The target was a Nudix hydrolase domain-containing protein, or possibly one domain of it. Its binding site combined the exposed edge of a β-strand with the face of an adjacent helix and nearby loops.

Target sequence: MIHNLRRAWEDVILPIWQRPKRVQVAALCYRETPLGKEVLLITSRDTGRWIVPKGWPIDGLDGAGTALQEAWEEAGVSKADIEAEPIGFYDYDKRLTDGMTTPVIAQVYLIRVRHIKDDYPEVELRKRRWMTPTSAAELVSEPDLKEILLNL

Starting binder sequence: QKYKLDMDNPEDVERYIRANERAARNSSDGGDLRRAERRLRVLRRLLPRVLRRRRRRRRRRRRQ

Backbone model:
């Protein structure tokens, strides 16, 4: 008895633009200084690249709540305000454990930081750094994220 | 509409505990479960400190 398992994409090679993207939540953390805005970047655990805090949606939280949890865990943001809606999006290819990649769209939430702590969950796993939006745009890899940063 | 985070606010910490408890119960992937459990260990250590701070604030207000 053959079920509809073959409706799958193996029998019809789906064009890449028809594959659903997994959604992540990204936290664009900033502060105001007398010289303008600064954003908080962190290093990725895999390659040490500069990124914004991000992760998968958490069941029971909305996107803003997820972004705040990621900012706390990965960057030590302990007091902040956040808009309910994302300010933008960027795409990237996430490497999976089997070596394949999957397309991800990251929804970017703007977070105004009031306080960071030095003791936070991932302090020993990542570096963090305040920098200008222009410097951050030079360091991150994703074109749409560079654009978001440059328009802050 | 804006949201606030304050990791010194026990209601915020409790909200995150509940969310991660739900994520652990609903997990179909061992990686997701391990992440939720790690988060819960951190949050559960934090909550007693936050509650003690609230009790100190309430005692000060009642003395006034």
């Amino acid at each position: 008895m053959i079920h509809n398992l073959r409706r799958a994409w193996e029998d019809v090679i789906l064009p890449i633009w028809q594959r659903p993207k997994r959604v992540q939540v990204a936290a664009l953390c900033y502060r105001e200084t007398p010289l303008g805005k600064e954003v908080l970047l962190i290093t990725s655990r895999d390659t040490g690249r500069w990124i914004v805090p991000k992760g998968w949606p958490i069941d029971g939280l909305d996107g803003a709540g997820t972004a705040l949890q990621e900012a706390w865990e990965e960057a030590g943001v302990s007091k902040a305000d956040i808009e309910a809606e994302p300010i933008g999006f960027y795409d990237y290819d996430k490497r999976l454990t089997d070596g394949m990649t999957t397309p991800v769209i990251a929804q970017v939430y703007l977070i105004r930081v009031r306080h960071i702590k030095d003791d936070y969950p991932e302090v020993e796993l990542r570096k963090r750094r305040w920098m200008t939006p222009t410097s951050a745009a030079e360091l991150v890899s994703e074109p749409d994220l560079k654009e978001i940063l440059l328009n802050l | 509409q804006k949201y606030k985070l304050d990791m010194d606010n026990p209601e915020d910490v409790e909200r995150y505990i509940r969310a991660n408890e739900r994520a652990a119960r609903n997990s179909s992937d061992g990686g997701d479960l391990r992440r939720a459990e790690r988060r819960l260990r951190v949050l559960r250590r934090l909550l007693p400190r936050v509650l003690r701070r609230r009790r100190r604030r309430r005692r000060r207000r009642r003395r006034q």

The 64-residue minibinder paired a short strand with target S78, A80 and I82, and brought two helices against the neighbouring surface. All structures, and all verdicts on whether binding rose, fell or held, came from computation rather than measurement. Each design was made from, and compared with, the best one so far, called the template.

## Design 1: R39W

R39W, in the binder's second helix, was expected to reduce affinity sharply. The arginine had formed salt bridges with target E70 and E73 and rested against E73. With tryptophan, no reliable complex could be modelled, perhaps because the broad, rigid ring fitted poorly among these acidic side chains.

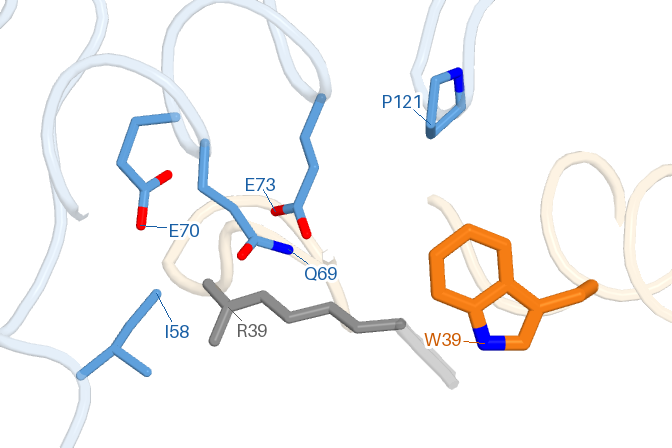
R39W laid onto the template's pose near target E70 and E73, with the old side chain gray, the new one orange and target residues blue. The close-ups each come from a single predicted structure, whose polar contacts are dashed; the text follows the consensus of the predictions, so the two can differ.

## Design 2: R15K

R15K, in the first helix, left the modelled interaction essentially unchanged. Arginine and lysine both only grazed target L61, and the positive charge was preserved. A hydrogen bond from binder N20 to target Q69 disappeared without evident cost. The template was retained.

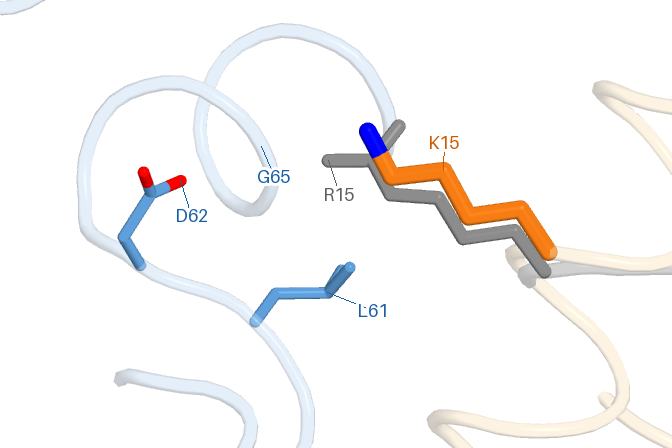
R15K beside target L61, D62 and G65.

## Design 3: R39F

With R39F, predicted binding became far weaker. The salt bridges to target E70 and E73 were no longer possible, and the binder's placement was uncertain. Like tryptophan, phenylalanine probably presented too much nonpolar bulk to a charged surface.

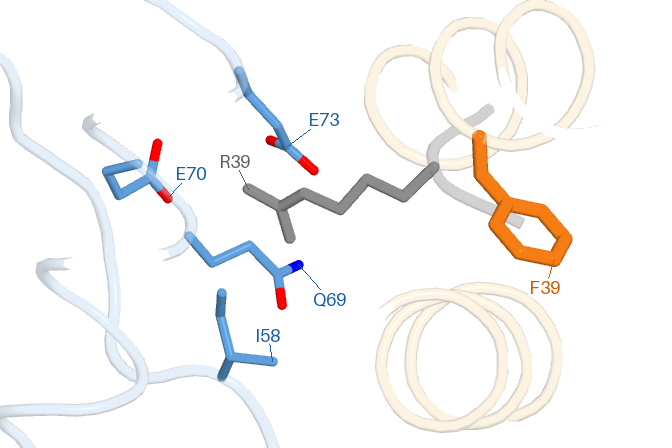
R39F near target I58, Q69, E70 and E73.

## Design 4: R22I

The first-helix mutation R22I was expected to cut affinity severely. The arginine had lain against target D59 and paired with its charge. Isoleucine, short, branched and nonpolar, offered an aspartate no such partner, which may explain why no dependable binding arrangement emerged.

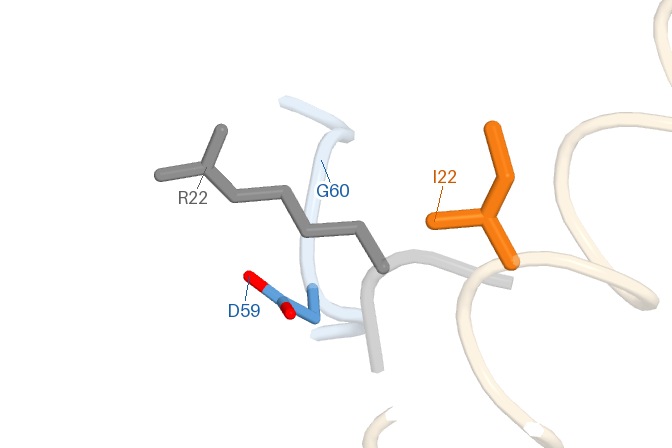
R22I next to target D59 and G60.

## Design 5: K2I

K2I, in the binder's strand, strengthened the modelled interaction. Lysine had brushed target I82, whereas isoleucine lightly touched D81, I82 and E83. Such slight contacts hardly explained the gain, although β-branched residues favor extended backbones and might have steadied the strand. This design became the template.

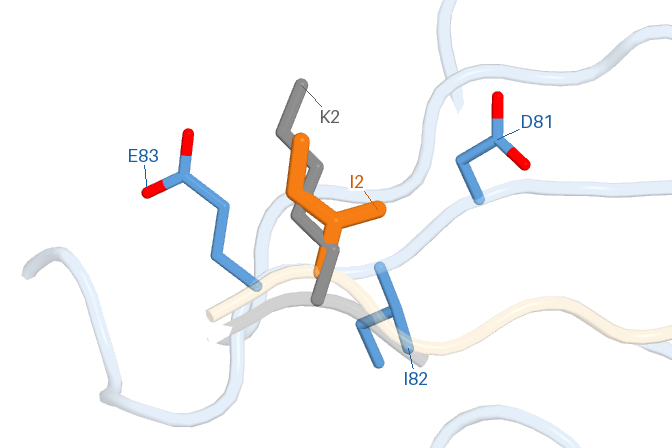
K2I alongside target D81, I82 and E83.

## Design 6: Y16V

The modelled interaction became much weaker with Y16V, in the first helix. Tyrosine had packed against target L61 and Q69 and hydrogen-bonded to the backbone of G65; valine kept only the Q69 contact. Binder V42 and L46 gained packing on target P121 and W72, respectively, but binder L5 lost contacts with target S78 and R114. Valine apparently lacked the reach and hydroxyl group to replace tyrosine.

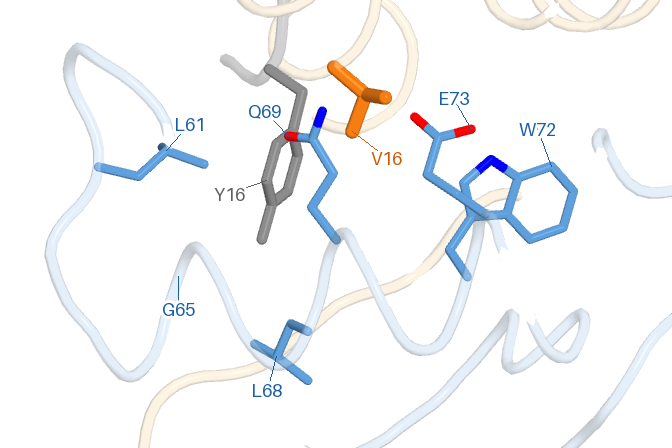
Y16V facing target L61, G65 and Q69.

## Design 7: R39N

R39N was expected to enhance affinity. Arginine's salt bridges to target E70 and E73 and its packing on I58 gave way to an asparagine that hydrogen-bonded to E73 and nestled against E73 and P121. Binder Y16 also changed partners, leaving target L61 and G65 to pack on W72 and hydrogen-bond to the Q69 backbone.

Positive charge was therefore dispensable at position 39. Taken with the aromatic mutations, the result suggested that a compact polar group suited the space best. R39N joined K2I in the template.

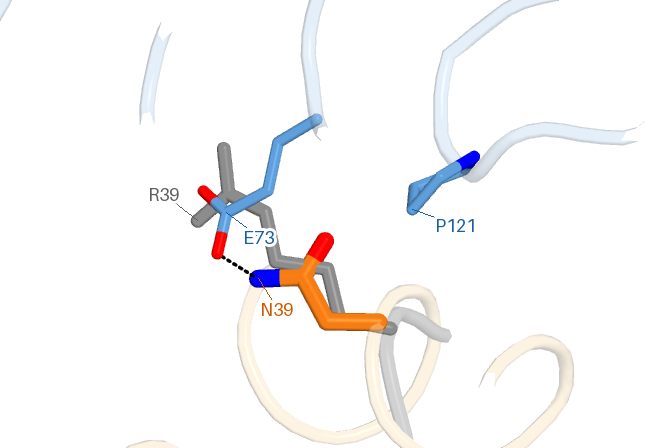
R39N with target E73 and P121, the old binder laid onto the new pose.

## Design 8: R45A

R45A, in the binder's second helix, weakened the modelled interaction. The arginine had formed a salt bridge with target D119, whereas alanine made no lasting contact. Binder V42 also lost its packing on target W72, so the charge pair may have helped hold this stretch of helix in place.

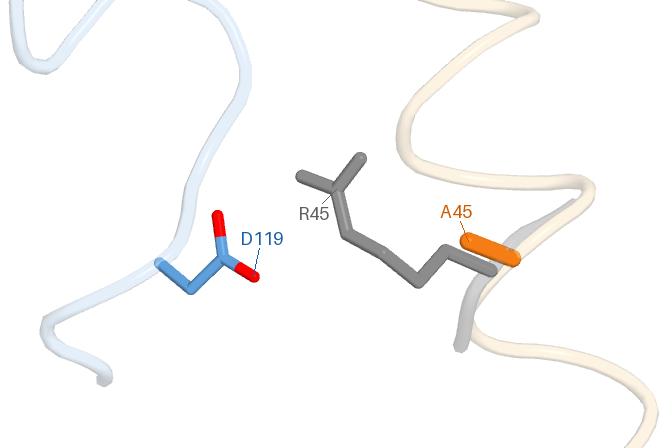
Binder R45A opposite target D119.

## Design 9: R45W

Predicted affinity fell steeply with R45W. Tryptophan could not reproduce the salt bridge to target D119, and the complex could not be modelled with confidence. Its bulk may have added a poor fit to the loss of charge.

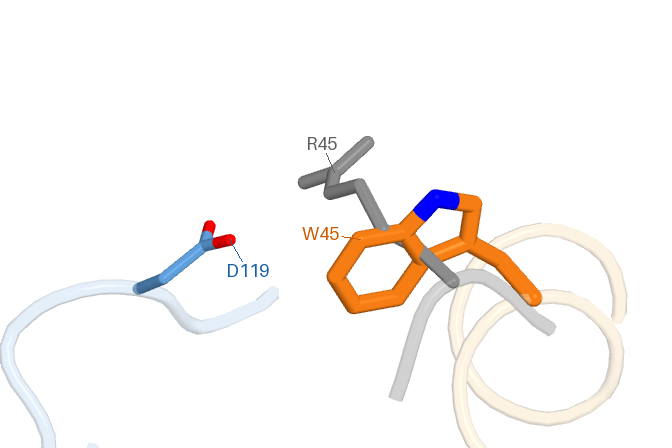
Binder R45W near target D119.

## Design 10: R38Y

The second-helix mutation R38Y made the modelled interaction far weaker. The arginine had packed on target P121 and L125, despite lying near the positive charge of the target's own R45. Tyrosine would have removed that repulsion, yet yielded no convincing pose. A flexible chain may have fitted this loop surface better than a stiff ring.

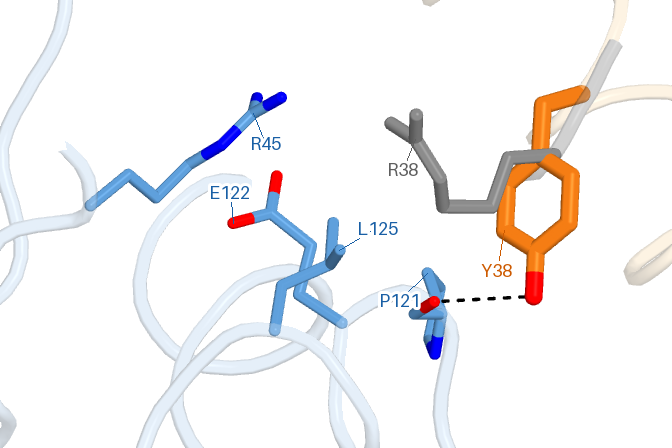
R38Y among target R45, P121, E122 and L125.

## Design 11: Y16N

Y16N was expected to reduce affinity greatly. In this template, tyrosine packed on target Q69 and W72 and hydrogen-bonded to the Q69 backbone. Asparagine retained only the packing on Q69, and binder V42 again lost touch with W72. Neither a small polar residue nor a small nonpolar one had replaced tyrosine, implying that its length and ring mattered.

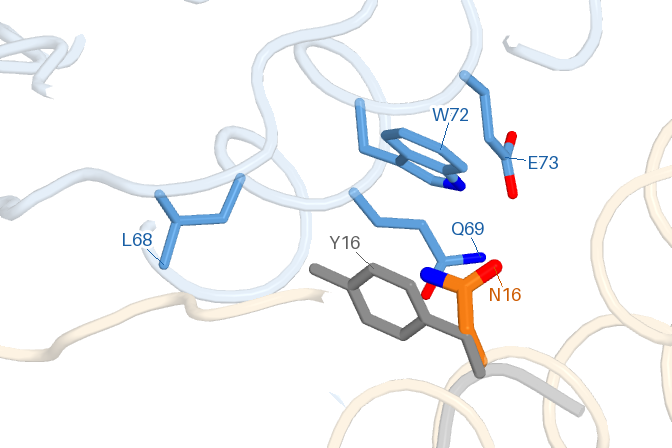
Y16N near target L68, Q69, W72 and E73.

## Design 12: L5N

A large drop in predicted binding followed L5N, in the binder's strand. Leucine had packed against target L68 and S78 while its backbone paired with A80. The mutant had no well-defined position on the target. Asparagine is similar in size, but its amide was probably costly to bury against a hydrophobic patch, and it favors strands less.

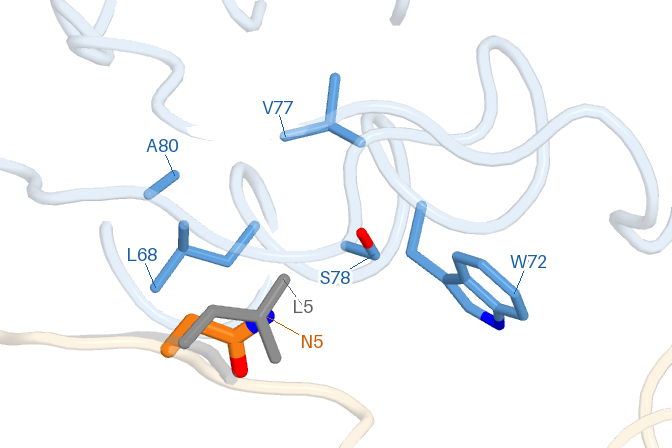
L5N beside target L68, S78 and A80.

## Design 13: R45Q

With R45Q, the modelled interaction weakened drastically. Glutamine made no persistent contact in place of the salt bridge to target D119, and binder V42 lost its packing on target W72. A salt bridge from binder R22 to target D59 reappeared without compensating. All three replacements at position 45 pointed to a need for positive charge, though the contacts did not explain why glutamine fared worse than alanine.

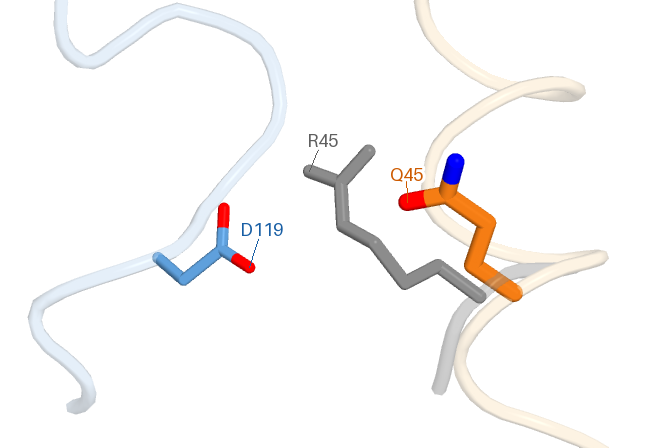
Binder R45Q opposite target D119.

## Design 14: R35L

R35L, in the second helix, was expected to lower affinity by a wide margin. The arginine had formed salt bridges with target E70, E73, E74 and E122, and without it the binder's orientation was unresolved. Leucine presumably left this acidic cluster without a countercharge.

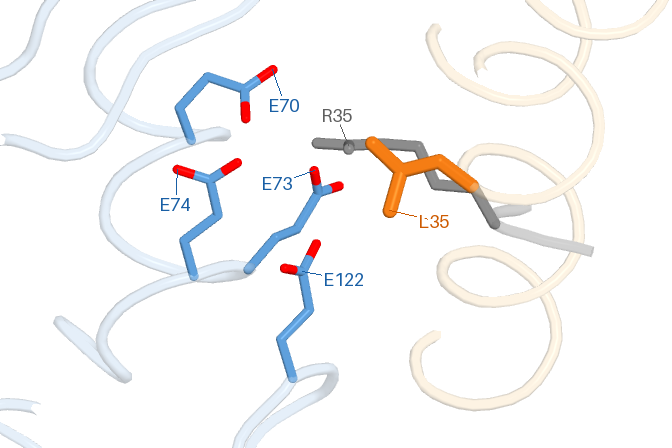
R35L amid target E70, E73, E74 and E122.

## Design 15: D8M

The modelled interaction was much weaker after D8M, in the loop following the binder's strand. Aspartate had rested against target K79 and formed salt bridges with K79 and K117. Methionine gave no trustworthy complex, probably because a neutral side chain could not complement these lysines.

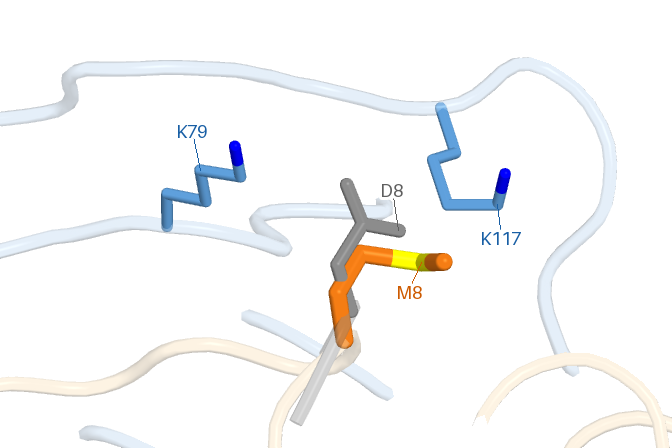
D8M between target K79 and K117.

## Design 16: A19G

A19G, in the first helix, was expected to enhance affinity. Alanine had only skimmed target Q69, and glycine made no sustained contact. The contacts did not account for the gain, particularly as glycine usually destabilizes helices; removing the methyl group may have eased the helix's approach. The mutation was carried forward.

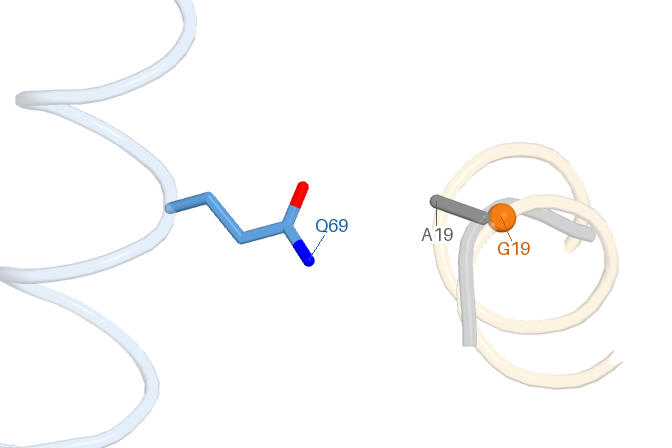
A19G near target Q69.

## The resulting binder

The best design overall combined K2I, R39N and A19G. Its interface was modelled with confidence, and its predicted binding was far stronger than that of the starting design.

Final binder sequence: QIYKLDMDNPEDVERYIRGNERAARNSSDGGDLRRAERNLRVLRRLLPRVLRRRRRRRRRRRRQ

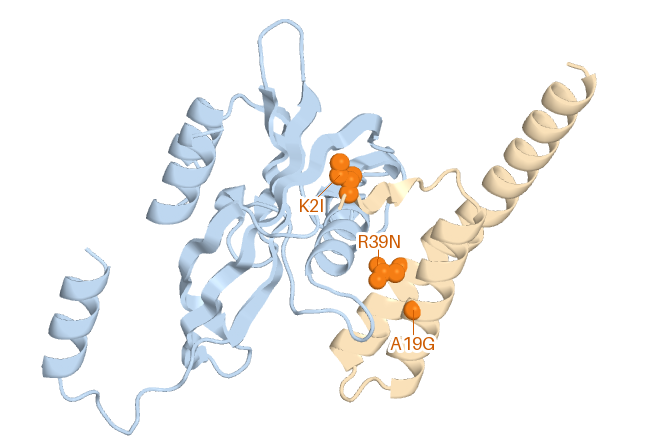
The final complex, with the target pale blue, the binder pale orange and side chains differing from the start shown as orange spheres.

## What the predictions favored

The predictions favored a strand paired with the target's exposed edge through the backbones of binder Y3, L5 and M7, with hydrophobic L5 against target L68 and isoleucine preferred to lysine at position 2. Binder Y16, with its long aromatic side chain and hydroxyl, suited target Q69 and W72. Binder M7, V42, L43 and L46 completed the packing around W72, although these positions were never mutated.

Charge was favored at particular sites: binder R35 in the target's glutamate cluster, binder R45 opposite D119, and binder D8 beside K79 and K117. Arginine was also preferred to tyrosine at 38 and, in the starting design, to isoleucine at 22. Position 39 did best with a compact polar residue addressing target E73, and position 19 with glycine, while position 15 tolerated lysine.

The changes to avoid, by these predictions, were neutralizing the charge pairs at binder positions 8, 35 and 45, shrinking Y16, making position 5 polar, and placing aromatic rings at 38, 39 or 45.